Editing a minibinder against a phage protein

The starting design, a 91-residue minibinder, covered two areas of its target, a phage protein. One was an exposed strand edge beside a short, phenylalanine-bearing helix, and the other was the N-terminal segment. A structure prediction model produced every structure and binding outcome described here; none was measured.

Target sequence: MSQDLLQVIKKAAMDAVETSNPMMIAFGTIESLNPLVVYIEQKASFDEFFLIQTETFKRYTDKKIGDKLVLIRMQGGQQYLILDRM

Starting binder sequence: SSRYRLRITARRDGDEVEVTVIRTNLDPSDDDPSSAMVRVRLPLGDVIRIRMPVGKFKNGERRTVSIDIQITKDDLPDGSLTIEIPLTVPN

Backbone model:
């Protein structure tokens, strides 16, 4: 492992304990399409691996970059459910 | 075991840095697809914790790798940095 790698990675852990990660309403903006990337809560962008899409949302043919979305951050924090456009 | 490559890319923009972490599954399957991406923008010198799900679903969730990353000005002499890390997760 190079010295540069060690300098920028300060800690790595498997299965770190979360004290709380409740289900929460979140808001986001479509950052890209094909692949879908959503910028959530003015903090981070996530690709489709982190997103659960409803069939209703998938069937919209007029999705655009900049569209506002209502999401639910699922318990555990590993995924966001896209409820709909705002 | 499941084998991954983590690619960490940092790009400087003034006093901020954009950090992109891409996890690539080297043995993809239907329940663990080939890639996942998280991107965060933060001030230079701040620490960010990136949590990346890995492994197969068990009991409605995946295991998590947490990586604390700190990028300073000295880490980016040319304004950007790319690191690749191999990662093997036991079954």
């Amino acid at each position: 492992m190079s010295q540069d790698l060690l300098q920028v990675i300060k800690k790595a852990a498997m299965d770190a304990v979360e004290t709380s990660n409740p289900m929460m309403i979140a808001f986001g903006t479509i950052e890209s399409l094909n692949p879908l990337v959503v910028y959530i809560e003015q903090k981070a962008s996530f690709d489709e691996f982190f997103l659960i899409q409803t069939e209703t949302f998938k069937r919209y043919t007029d999705k655009k970059i900049g569209d506002k979305l209502v999401l639910i951050r699922m318990q555990g924090g590993q995924q966001y459910l896209i409820l709909d456009r705002m | 075991s499941s084998r991954y490559r983590l690619r960490i890319t940092a790009r400087r923009d003034g006093d901020e840095v954009e950090v992109t972490v891409i996890r690539t599954n080297l043995d993809p399957s239907d329940d663990d697809p080939s890639s996942a991406m998280v991107r965060v923008r933060l001030p230079l010198g701040d620490v960010i914790r990136i949590r990346m799900p890995v492994g197969k679903f068990k009991n409605g969730e995946r295991r998590t790798v947490s990586i604390d990353i700190q990028i300073t000005k000295d880490d980016l002499p040319d304004g950007s940095l790319t690191i690749e890390i191999p990662l093997t997760v036991p079954n």

Binder strand 3 paired with the target's backbone at S45 and D47, next to the target's F46, F49 and F50. Binder strand 5 ran along target residues V8 to D15. Each candidate was built from the baseline, the best design so far, and its edits were kept only if it improved on that design. All edits refer to the binder.

Candidate 1. A36I enlarged an alanine lying against target F49 and F50, and L81I reshaped a leucine touching target V8. The pair was predicted to be highly damaging, and no reliable binding arrangement emerged. Isoleucine branches close to the backbone and may have crowded either site.

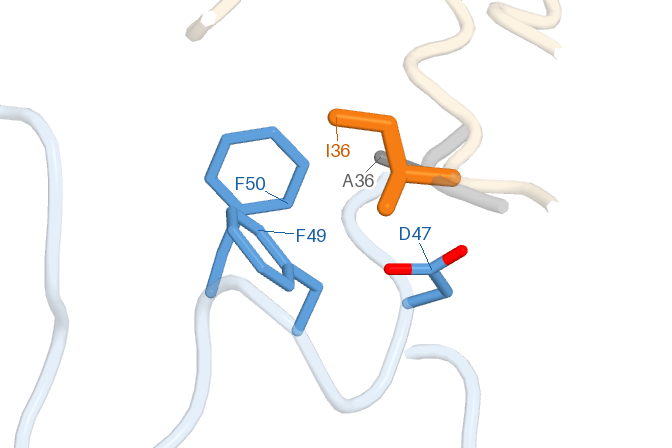
A36I near target D47, F49 and F50, with the old side chain gray, the new one orange and target residues blue. In every panel, a dashed line is a polar contact in that particular model; the discussion ignores those that don't recur across predictions.

Candidate 2. M37H, V40A and D68S came together. M37 had rested on target V37 and D47, V40 had grazed target K43 and A44, and D68 had paired with the backbone of target K10 and K11. A much weaker binder was expected, with its placement uncertain. Histidine may have been a poor substitute for methionine's flexible, nonpolar chain.

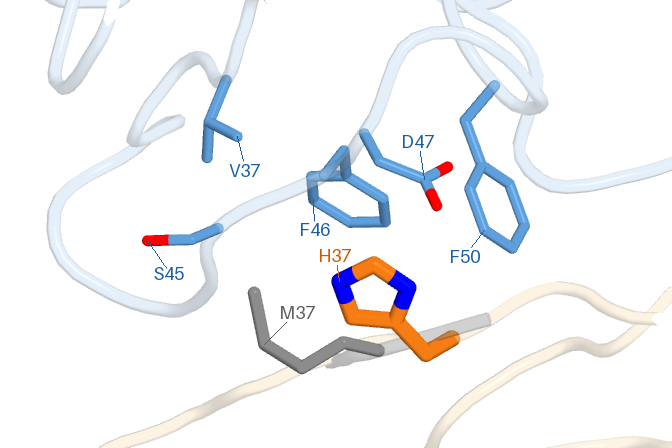
M37H beside target V37, S45, F46, D47 and F50.

Candidate 3. P33D and R62T replaced residues touching target F49, the arginine also hydrogen-bonding to target Q78. V40L and E61K altered marginal contacts with target K43/A44 and Q78, respectively. The set was predicted to be strongly deleterious and gave no dependable complex. Short polar side chains plausibly covered F49 less well.

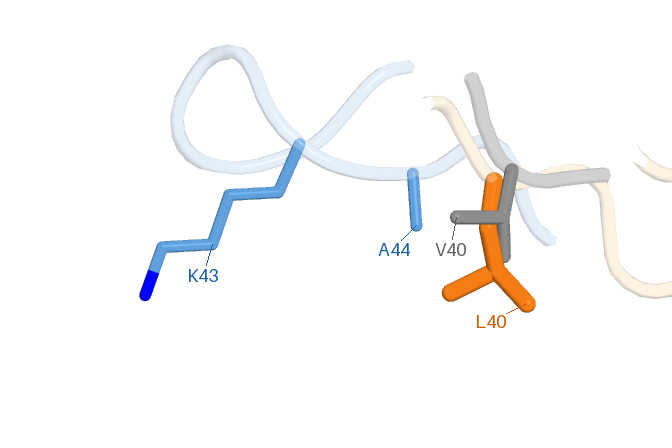
V40L with target K43 and A44.

Candidate 4. P33N and R62Y changed the same neighbors of target F49. R41Q changed a residue skimming target K43, and D68N one lying along target K10 and K11. Binding was expected to be far weaker, and the model could not settle on an arrangement. The contacts did not reveal which edit was responsible.

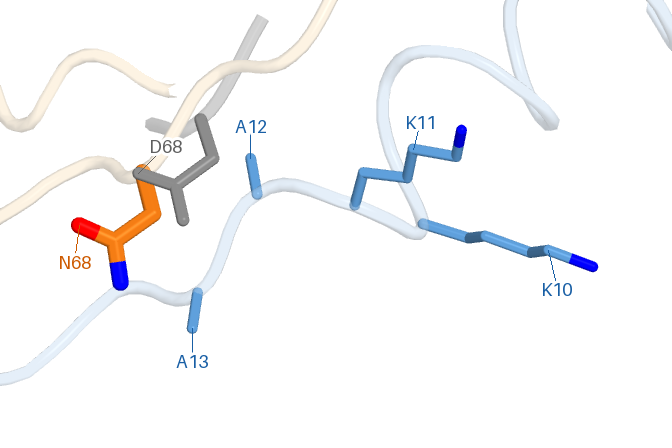
D68N alongside target K10, K11, A12 and A13.

Candidate 5. R39H replaced the salt-bridge partner of target E31, and E61M a residue brushing target Q78. Q70E and I85T altered contacts with target V8/K10 and L5/I9, respectively. This combination was predicted to be severely damaging, leaving the docking unresolved. Histidine, shorter than arginine and mostly uncharged, probably could not sustain the salt bridge.

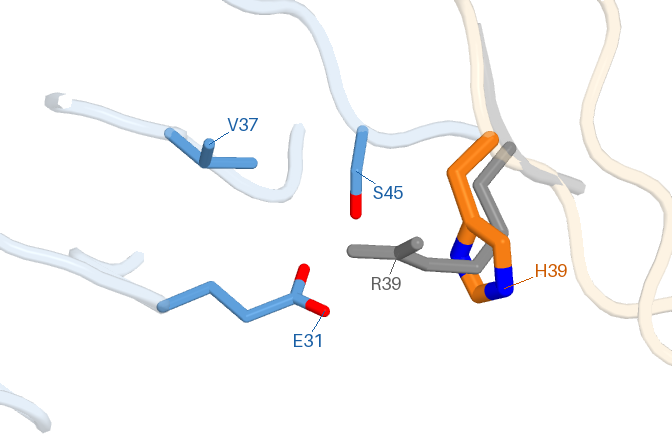
R39H with target E31, V37 and S45.

Candidate 6. E61A and D68S removed acidic side chains, one at the fringe of target Q78 and one against target K11. The candidate was expected to be a much weaker binder and had no trustworthy placement. Lost attraction to the target's lysines was one possible cause, though E61A could also have contributed.

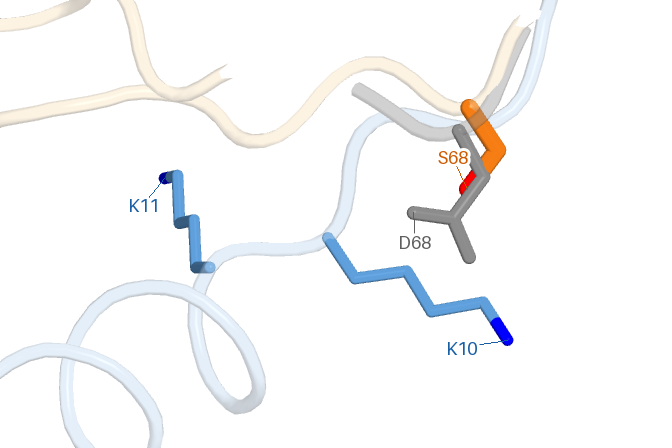
D68S next to target K10 and K11.

Candidate 7. S35G changed a residue at the margin of target D47 and F49. R39G and R51P removed salt bridges to target E31 and E18, and D68I replaced the aspartate against target K11. The edits were predicted to be deleterious, and the complex was poorly defined. Besides sacrificing charges, glycine and proline may have destabilized the binder's strands.

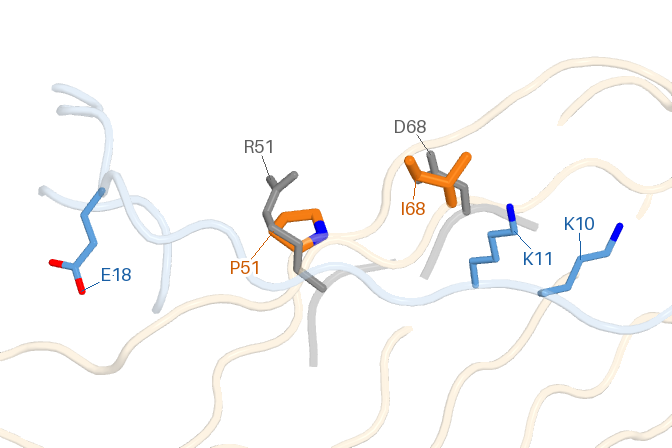
D68I and R51P with target K10, K11 and E18.

Candidate 8. M37Q made the side chain on target V37 polar, while D68E lengthened the one on target K11. A far weaker binder was expected, without a clear binding mode. Since position 68 stayed acidic, lost charge was not the explanation; the extra length or glutamine's poorer match to valine could have been.

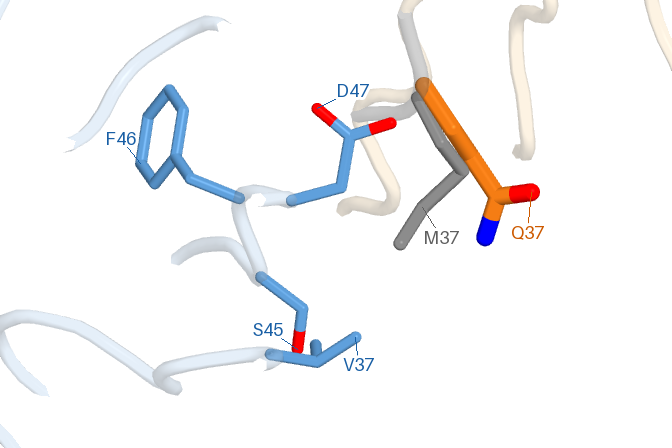
M37Q beside target V37, S45, F46 and D47.

Candidate 9. M37F and L81F put aromatic rings where methionine had met target V37 and leucine target V8. R63Q replaced an arginine touching target M14 and salt-bridged to target D15. The trio was predicted to be highly deleterious, with no convincing docking. Rigid bulk or the missing charge may have been responsible.

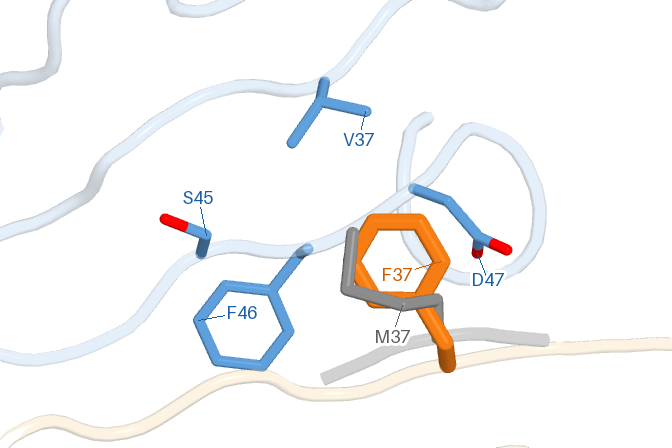
M37F near target V37, S45, F46 and D47.

Candidate 10. M37A shortened the residue on target V37, V40T altered the light contact with target K43 and A44, and V89I enlarged a residue on target M14. Binding was expected to weaken sharply, and placement was unreliable. Alanine probably left V37 uncovered. Every M37 replacement had now fared badly, though always alongside other edits.

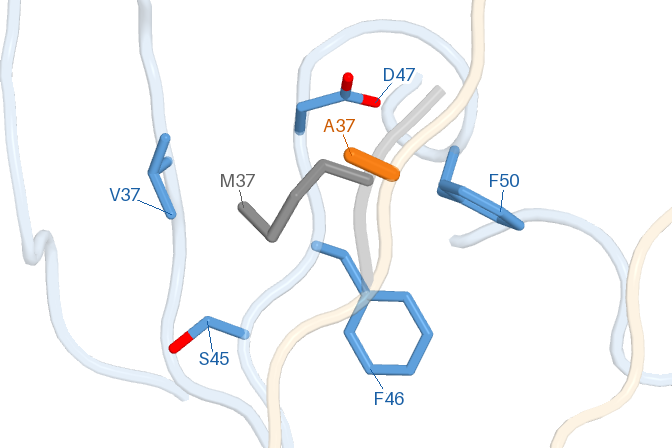
M37A with target V37, S45, F46, D47 and F50.

Candidate 11. A36N changed the alanine on target F49 and F50, and E61L the glutamate near target Q78. Q70R and I83L altered residues contacting target V8, with Q70 also on target K10. The result was predicted to be very damaging, and no credible complex formed. Like isoleucine, asparagine may have been too large for position 36.

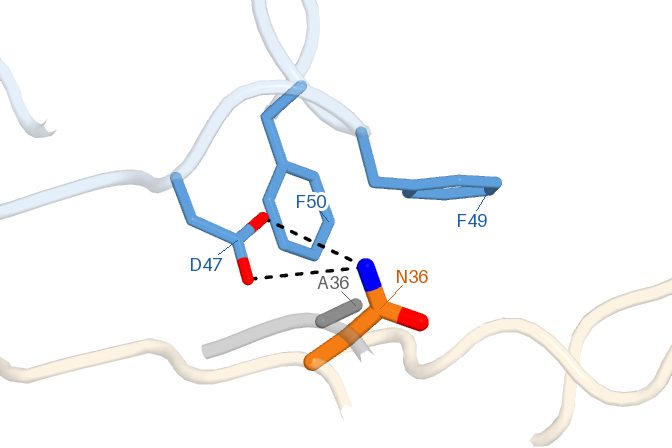
A36N beside target D47, F49 and F50.

Candidate 12. S35T changed the serine bordering target D47 and F49, L42W a residue without stable target contact, and R51W the arginine paired with target E18. The candidate was expected to be a much weaker binder, its position again undetermined. Tryptophan could not supply the salt bridge, and the added bulk may have strained the fold.

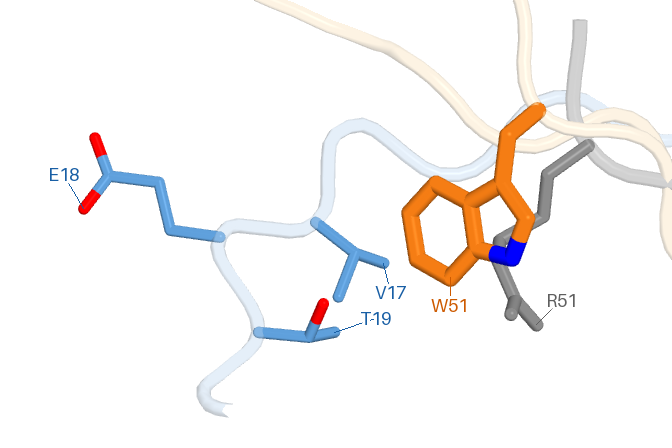
R51W with target V17, E18 and T19.

Candidate 13. R62P replaced the arginine on target F49 and Q78. V65A, I67V and I85V trimmed side chains on target M14, I9 and L5/I9, respectively. The set was predicted to be damaging. P62 now met target V17, A65 stayed on target M14, V67 moved to target A12, and V85 kept only target L5. Binder F57 gained target A16, but binder R23, P53 and R63 lost target F49, Q78 and M14, respectively. Thinner packing around the helix plausibly outweighed the gains.

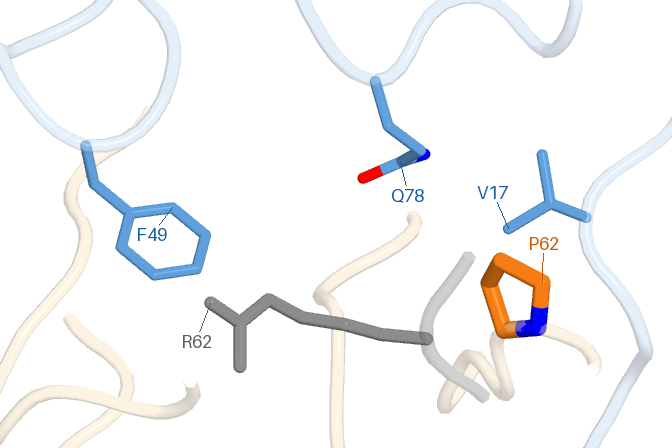
R62P with target V17, F49 and Q78.

Candidate 14. V40Y enlarged the valine that had just reached target K43 and A44, and R49N removed a positive charge near target K11. The pair was predicted to be beneficial and became the baseline. Y40 lay against target A44, while N49 made no lasting contact. Binder T64 gained a backbone hydrogen bond to target A16, and binder I69 took up packing on target V8 and I9 that binder I8, L81 and I85 gave up. Better coverage of A44, less repulsion, or both could account for the gain.

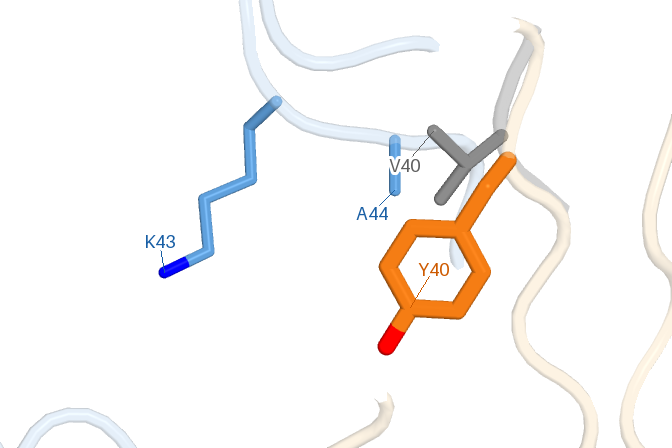
V40Y beside target K43 and A44.

Candidate 15. R23L changed a residue on target F49, and T64I one hydrogen-bonded to target D15, A16 and Q78. I69L altered packing on target V8 and I9, while E84D had no regular target partner. A far weaker binder than the new baseline was expected, with no secure placement. Isoleucine lacks threonine's hydroxyl, which may have mattered beside Q78.

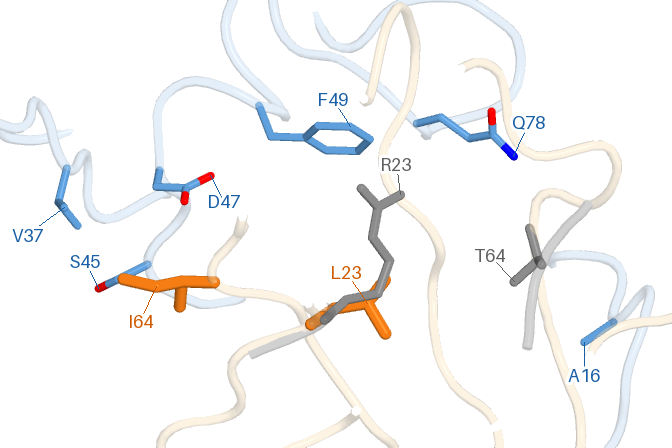
T64I and R23L, laid onto the earlier design's pose, with target A16, V37, S45, D47, F49 and Q78.

Candidate 16. D13N, K56Y and K58L changed residues without persistent target contacts, and I83R replaced an isoleucine on target L5. The combination was predicted to be advantageous and was carried forward. The binder shifted, with Y56 just brushing target F49 and the other edited residues making no stable contact. Binder R41 gained a salt bridge to target E31, packing on target Y39 and a backbone hydrogen bond to target K43. Binder R23 and P33 left target F49, and binder R51 lost its salt bridge to target E18. The benefit seemed indirect, perhaps from fuller engagement of the target's strand edge.

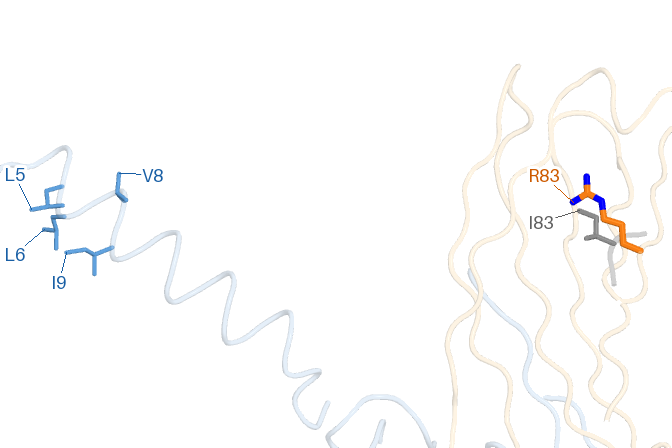
I83R with target L5, L6, V8 and I9.

Candidate 17. T9E, V47I and M52S changed residues that had no consistent target contact in the baseline. The candidate was expected to be a stronger binder, and its edits were kept. None of the new side chains engaged the target steadily, and binder R41 lost its backbone bond to target K43, so the contacts did not explain the improvement.

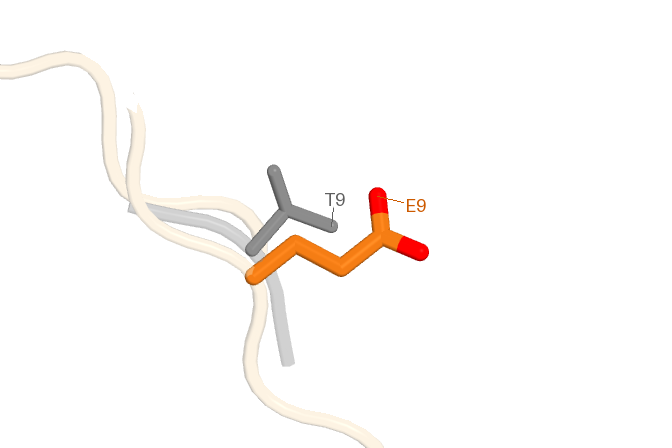
T9E, with no target residue close enough to be drawn.

Candidate 17 was the best design overall, expected to bind far more strongly than the start through a confidently modelled interface. It carried T9E, D13N, V40Y, V47I, R49N, M52S, K56Y, K58L and I83R.

Final binder sequence: SSRYRLRIEARRNGDEVEVTVIRTNLDPSDDDPSSAMVRYRLPLGDIINIRSPVGYFLNGERRTVSIDIQITKDDLPDGSLTREIPLTVPN

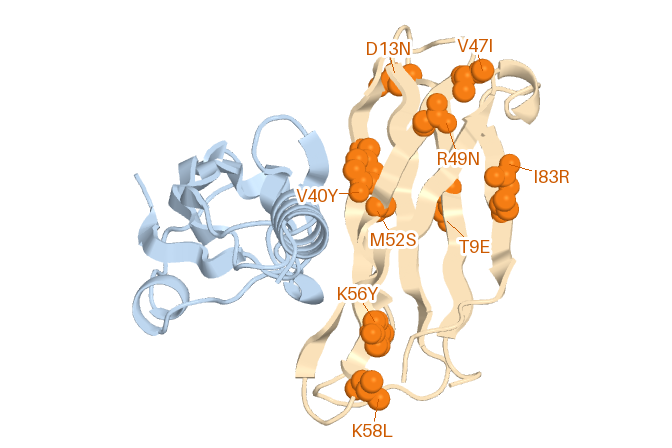
The final complex, with the target pale blue, the binder pale orange and side chains differing from the start as orange spheres.

The predictions favored a binder centered on the target's strand edge and neighboring helix; steady contacts with the N-terminal segment were absent by the end. Binder M37 and R39 paired with the backbone of target D47 and S45. The preferred side chains were a flexible, nonpolar one at binder 37 for target V37, an aromatic at 40 for target A44, and arginines at 39 and 41 for target E31. Compact, nonpolar binder residues P33, A36, V38 and P53 covered target F46, F49 and F50. Binder R62 lay on target F49 and hydrogen-bonded to the backbone of target E48 and F49, while binder T64 rested on target F50 and Q78.

The predictions argued against enlarging binder A36, replacing M37, R39, R62 or T64, and putting glycine or proline into contacting strands. Because every candidate combined edits, these preferences remained inferences about individual positions.